Researcher: The target is the SCP2 domain-containing protein from Mycobacterium sp. 852002-40037_SCH5390672.

Target sequence: MMSNDPPQVRRVIAEVSRPQLAAFLRTDQGQSALEQALIGMPDVYIPGKVDTEMSIRWSIQRKPADVIAMDVIVAPQRCEVQPVSDARIPTVTVTLDATSFVELASGAKRGKDLLLHGVLRLKGSVRLALKMEKLFALGD

Starting minibinder: NKGLTPEEKEARTPDLLSELMHALYGLLKARAAFRRGDISEAELREAERRVEEAFRRYKDFVASA

Modeller: Every structure and binding effect here is predicted, not measured.

Researcher: Is the binder replacement E48N favourable for binding?

Modeller: It's predicted to be neutral. In helix 2, E48 makes a backbone hydrogen bond with target Q8, whereas asparagine lies against target P6 and P7. Other Q8 contacts disappear while binder R31 gains a hydrogen bond and a salt bridge, so the changes may cancel. The starting design remains the baseline.

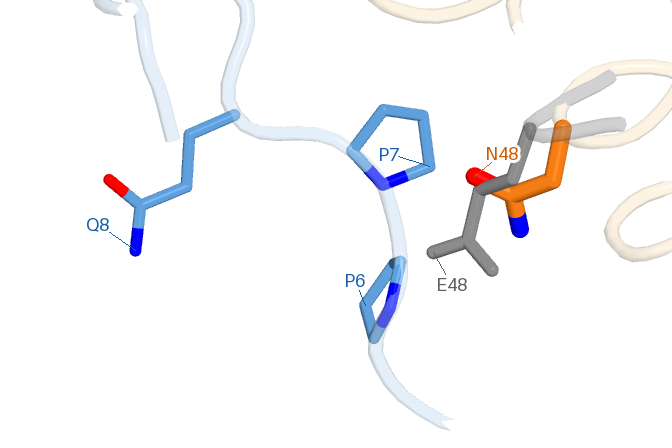
E48N near target P6, P7 and Q8, with the old side chain gray, the new one orange and target residues blue. Here and below, any dashes link polar atoms that lie close in one sampled model; the description keeps to bonds found in a majority of the models.

Researcher: Is L28F with R36Y a neutral change?

Modeller: No, it's predicted to be detrimental, so neither is kept. In helix 1, phenylalanine retains leucine's contacts with target V9 and L138 and adds G139. Tyrosine moves arginine's hydrogen bond from the backbone of target D43 to that of Y45. Several contacts with target Q8 vanish. Two new rings may disturb the fit, but neither can be blamed alone.

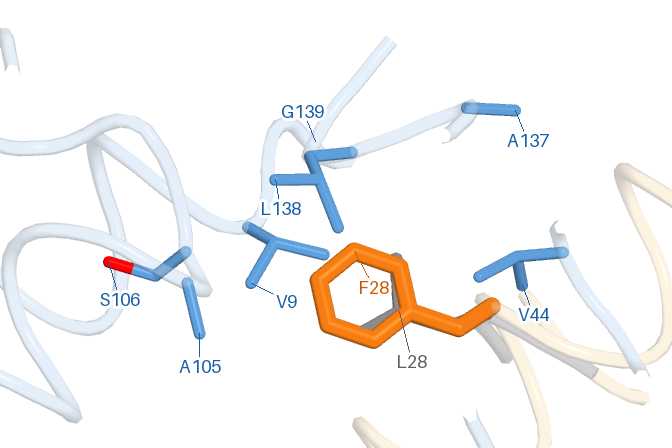
L28F near target V9, L138 and G139.

Researcher: Which way does A32G shift affinity?

Modeller: Neither way, by prediction, and the baseline stands. This helix 1 alanine rests against target V44, while glycine only grazes target D43. The lost methyl group seems to contribute little.

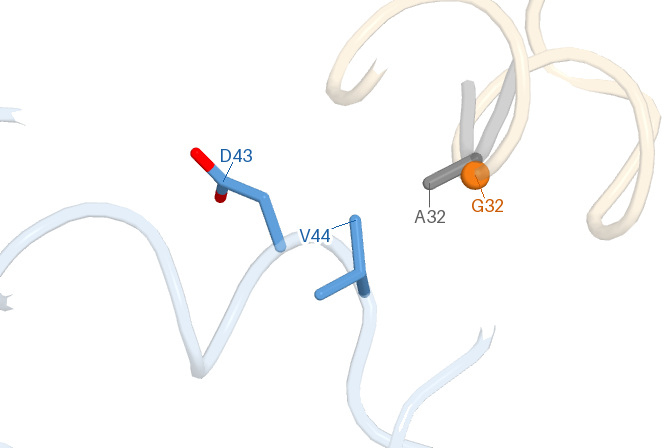
A32G beside target D43 and V44.

Researcher: Is binding impaired by Y25I?

Modeller: Not at all; predicted binding is greatly enhanced, and this candidate becomes the baseline. Midway along helix 1, tyrosine contacts target A37, whereas isoleucine meets both Q36 and A37. Binder H22 also reaches target A33, though binder E52 loses a hydrogen bond to target Q8. I infer that a compact, nonpolar side chain sits against this alanine-rich helix more comfortably than a long aromatic one.

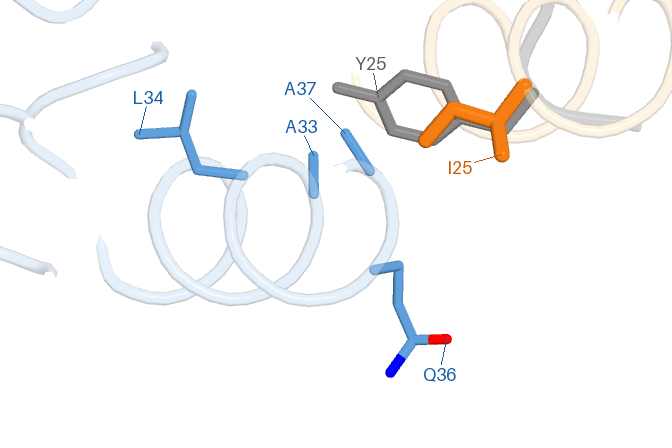
Y25I facing target A33, Q36 and A37.

Researcher: Is T13I with L28M favourable?

Modeller: Yes, the prediction is favourable, and both join the baseline. Early in helix 1, isoleucine keeps threonine's contact with target Q20. Methionine keeps leucine's contact with target V9 but loses L138. Extra nonpolar surface or a more flexible side chain might help, but the contacts don't explain the gain or show which replacement supplies it.

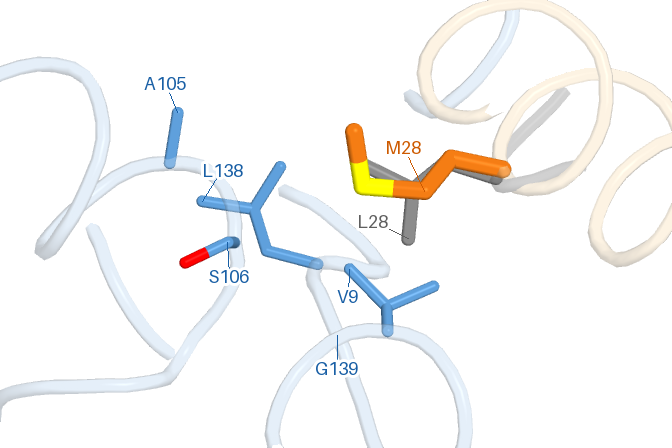
L28M near target V9 and L138.

Researcher: Is E52D neutral for binding?

Modeller: Yes, it's expected to be neutral, and it isn't adopted. The helix 2 glutamate contacts target Q8 and forms a salt bridge with target R11. The shorter aspartate gives those up and touches target P7, suggesting that the salt bridge is dispensable.

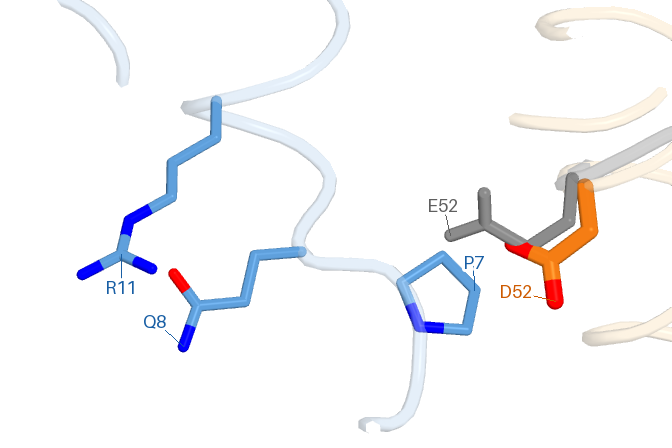
E52D near target P7, Q8 and R11.

Researcher: In which direction does M28F move affinity?

Modeller: Predicted affinity is about unchanged, so methionine stays. The ring extends this helix 1 position's reach from target V9 to S106, L138 and G139. Meanwhile, binder M21 loses target I13 and binder L24 loses target V12. The added bulk may buy local contact at its neighbours' expense.

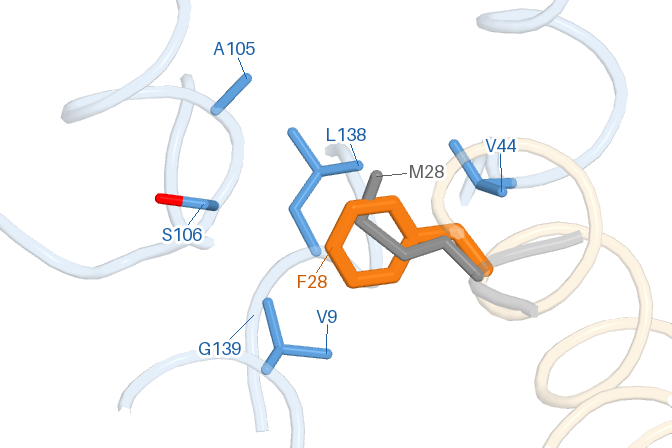
M28F among target V9, S106, L138 and G139.

Researcher: Does R36E impair binding?

Modeller: No, modelled binding is preserved, and the baseline holds. Late in helix 1, arginine hydrogen-bonds to the backbone of target D43. Glutamate cannot donate that bond and finds no lasting partner. Even charge reversal is tolerated, so the bond probably matters little.

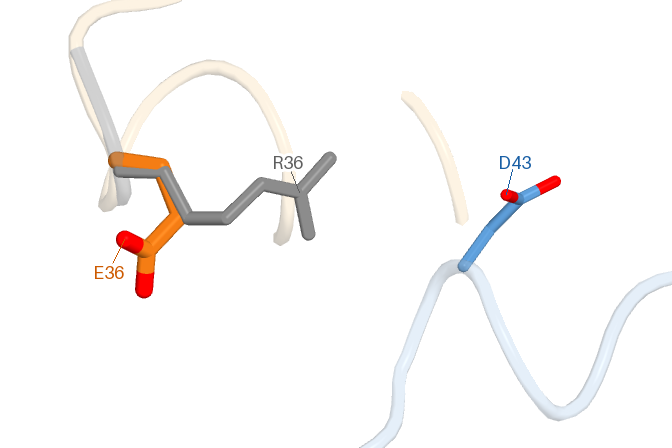
R36E beside target D43.

Researcher: Would P14N be a favourable replacement?

Modeller: Yes, it's predicted to improve binding, and it enters the baseline. Near the start of helix 1, proline only brushes target F24 and Q29, while asparagine settles against F24. That closer contact may explain the gain, as might freeing the backbone from proline's ring.

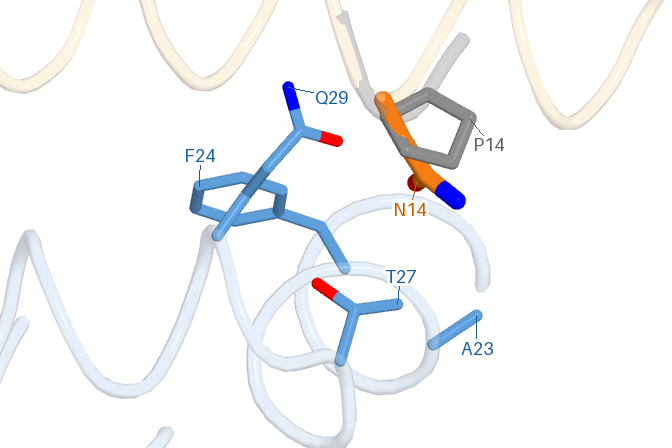
P14N near target F24 and Q29.

Researcher: Is M28A a neutral change?

Modeller: Yes, neutral in the predictions, so methionine remains. In this baseline it touches target V9 and L138, while alanine merely skims target V44. With both alanine and phenylalanine tolerated, this helix 1 position appears to have no strict size requirement.

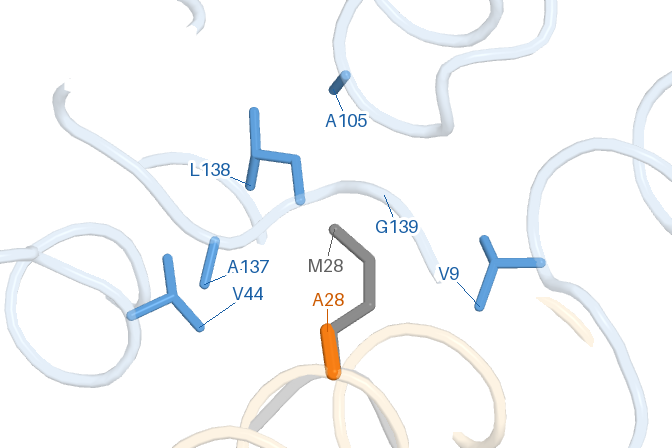
M28A near target V9, V44 and L138.

Researcher: Which way does affinity go with R31W?

Modeller: Neither way, as modelled, and arginine stays. Its hydrogen bond from helix 1 to the backbone of target P7 gives way to tryptophan's contact with target D5. Binder L27 and E48 regain target Q8, but contacts with target P7, V16 and V102 are lost. It looks like an even trade.

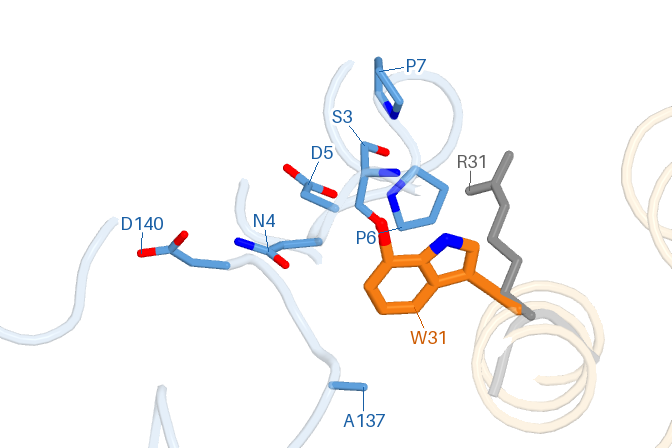
R31W near target D5, P6 and P7.

Researcher: Is binding impaired by L17M with A32E?

Modeller: No, it's predicted to be preserved, and neither is carried forward. In helix 1, methionine keeps leucine's contacts with target V16, Q20 and F24 and adds target L21. Glutamate keeps alanine's contact with target V44 and adds A137, while binder M21 loses target V102. The longer side chains reach further with no evident net benefit.

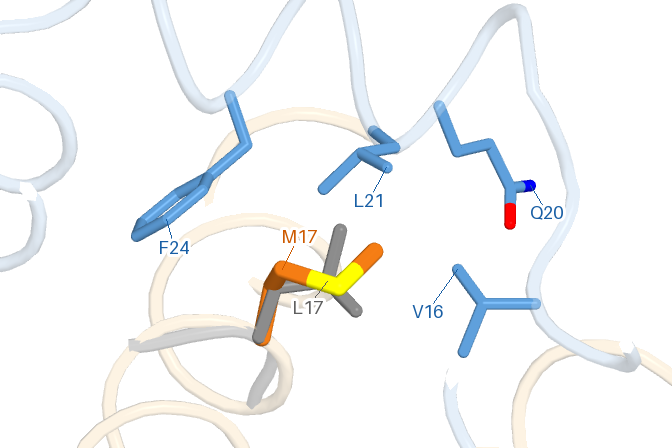
L17M among target V16, Q20, L21 and F24.

Researcher: Is D15L with M21L favourable?

Modeller: It's expected to be neither favourable nor harmful, leaving the baseline in place. Both sit in helix 1. Leucine at 15 cannot make aspartate's hydrogen bond to target Q29. Leucine at 21 keeps target F24 but exchanges methionine's contacts with target I13 and V102 for A33. Staying nonpolar at 21 may be enough, though the pair could hide opposing effects.

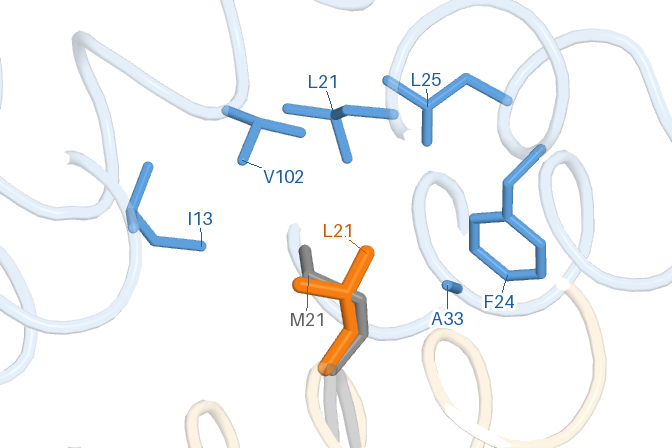
M21L near target I13, F24, A33 and V102.

Researcher: Is L17V with R36H neutral?

Modeller: No, the prediction is weaker binding, and both are dropped. In helix 1, the shorter valine loses target V16 and Q20, keeping only F24, although binder Y58 gains contact with Q20. Histidine loses arginine's bond to target D43. Since R36E loses that bond harmlessly, I suspect the valine, but this candidate doesn't isolate it.

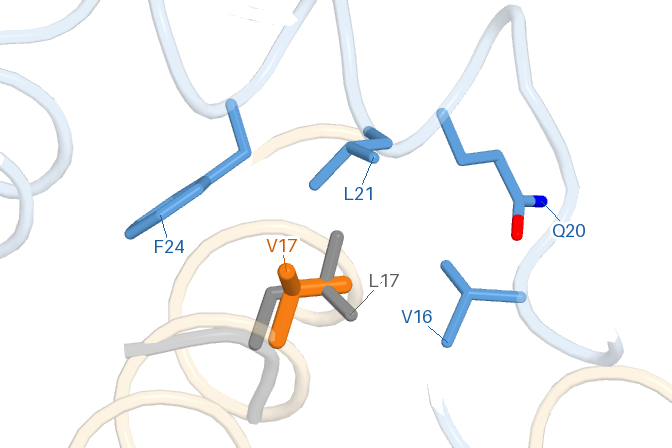
L17V near target V16, Q20 and F24.

Researcher: How does E48K shift affinity?

Modeller: Computed affinity stays about level, so the baseline is unchanged. The helix 2 contact moves from target P7 to P6. Neither proline is charged, which may be why reversing the charge matters so little.

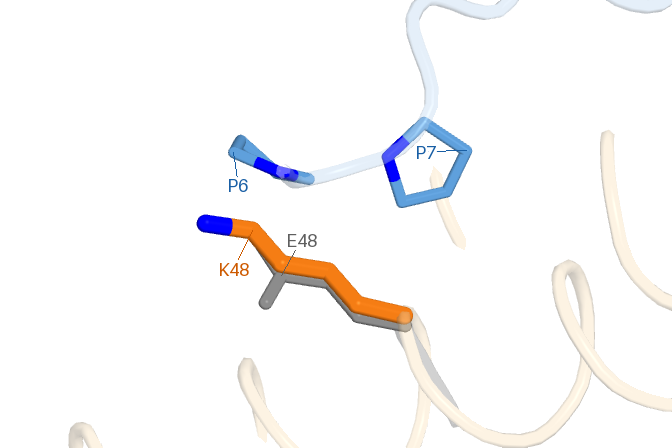
E48K beside target P6 and P7.

Researcher: Does H22N impair binding?

Modeller: No, predicted binding holds, and histidine stays. It touches target A33 from helix 1, while the smaller asparagine makes no persistent contact. That suggests the H22 contact is not the main source of the Y25I gain.

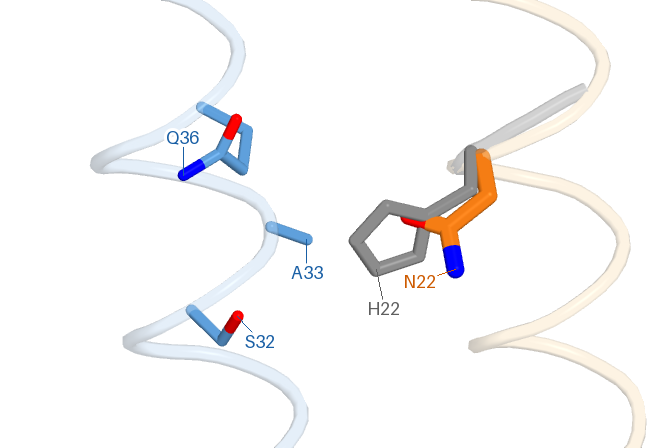
H22N near target S32, A33 and Q36.

Researcher: Is E48Q a favourable change?

Modeller: It's predicted to be neutral and isn't kept. Glutamine retains glutamate's contact with target P7 and adds P6. Acidic, basic and amide side chains all fare alike, so this helix 2 position seems undemanding.

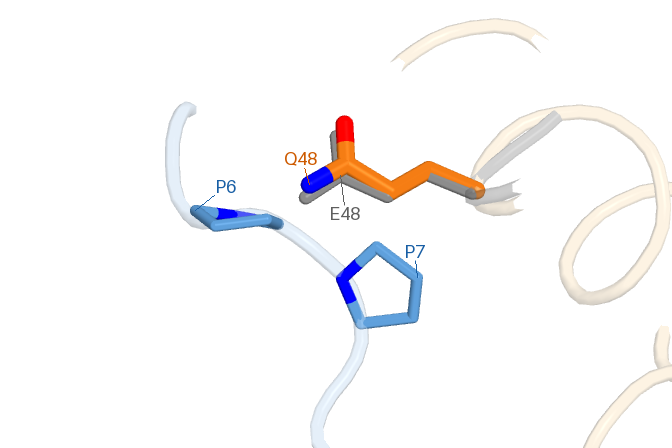
E48Q beside target P6 and P7.

Researcher: Which design comes out best overall?

Modeller: The one carrying T13I, P14N, Y25I and L28M. It has a confidently modelled interface and is predicted to bind far better than the start.

Final sequence: NKGLTPEEKEARINDLLSELMHALIGLMKARAAFRRGDISEAELREAERRVEEAFRRYKDFVASA

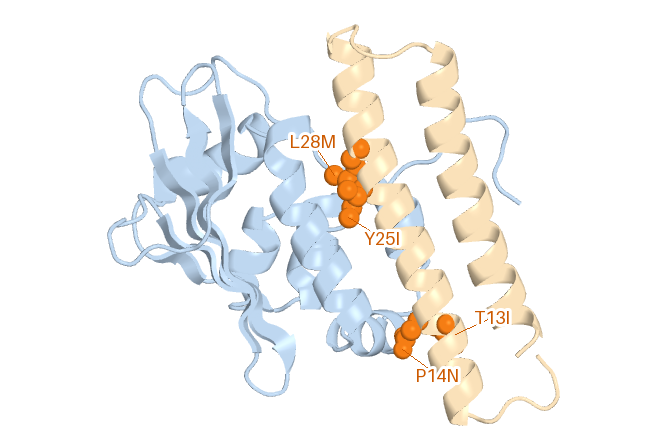
The final complex, with the target pale blue, the binder pale orange and side chains that differ from the start as orange spheres.

Researcher: What does this target want from a binder?

Modeller: The predictions favour a largely nonpolar face on helix 1. The clearest preferences are isoleucine over tyrosine at binder position 25, against target Q36 and A37, and asparagine over proline at 14, against target F24. Binder I13 and M28 are supported only as a pair.

Binder L17, L20, M21 and L24 cover target V9, V12, I13, V16, F24 and V102, with leucine or methionine looking suitable at 17 and 21. From helix 2, binder F55 contacts target V12, Y58 hydrogen-bonds to target S17 and Q20, and K59 pairs with target E15. Those three, like binder L20 and L24, are never varied, so their importance is inferred from contacts alone.

Binder positions 22, 31, 32, 48 and 52 tolerate the replacements tried without predicted gain. The combinations to avoid are L28F with R36Y and L17V with R36H. Both alter position 36, so keeping arginine there is prudent, although glutamate is tolerated. Overall, the predictions favour a close fit along helix 1 over extra bulk or changes of charge at the edges.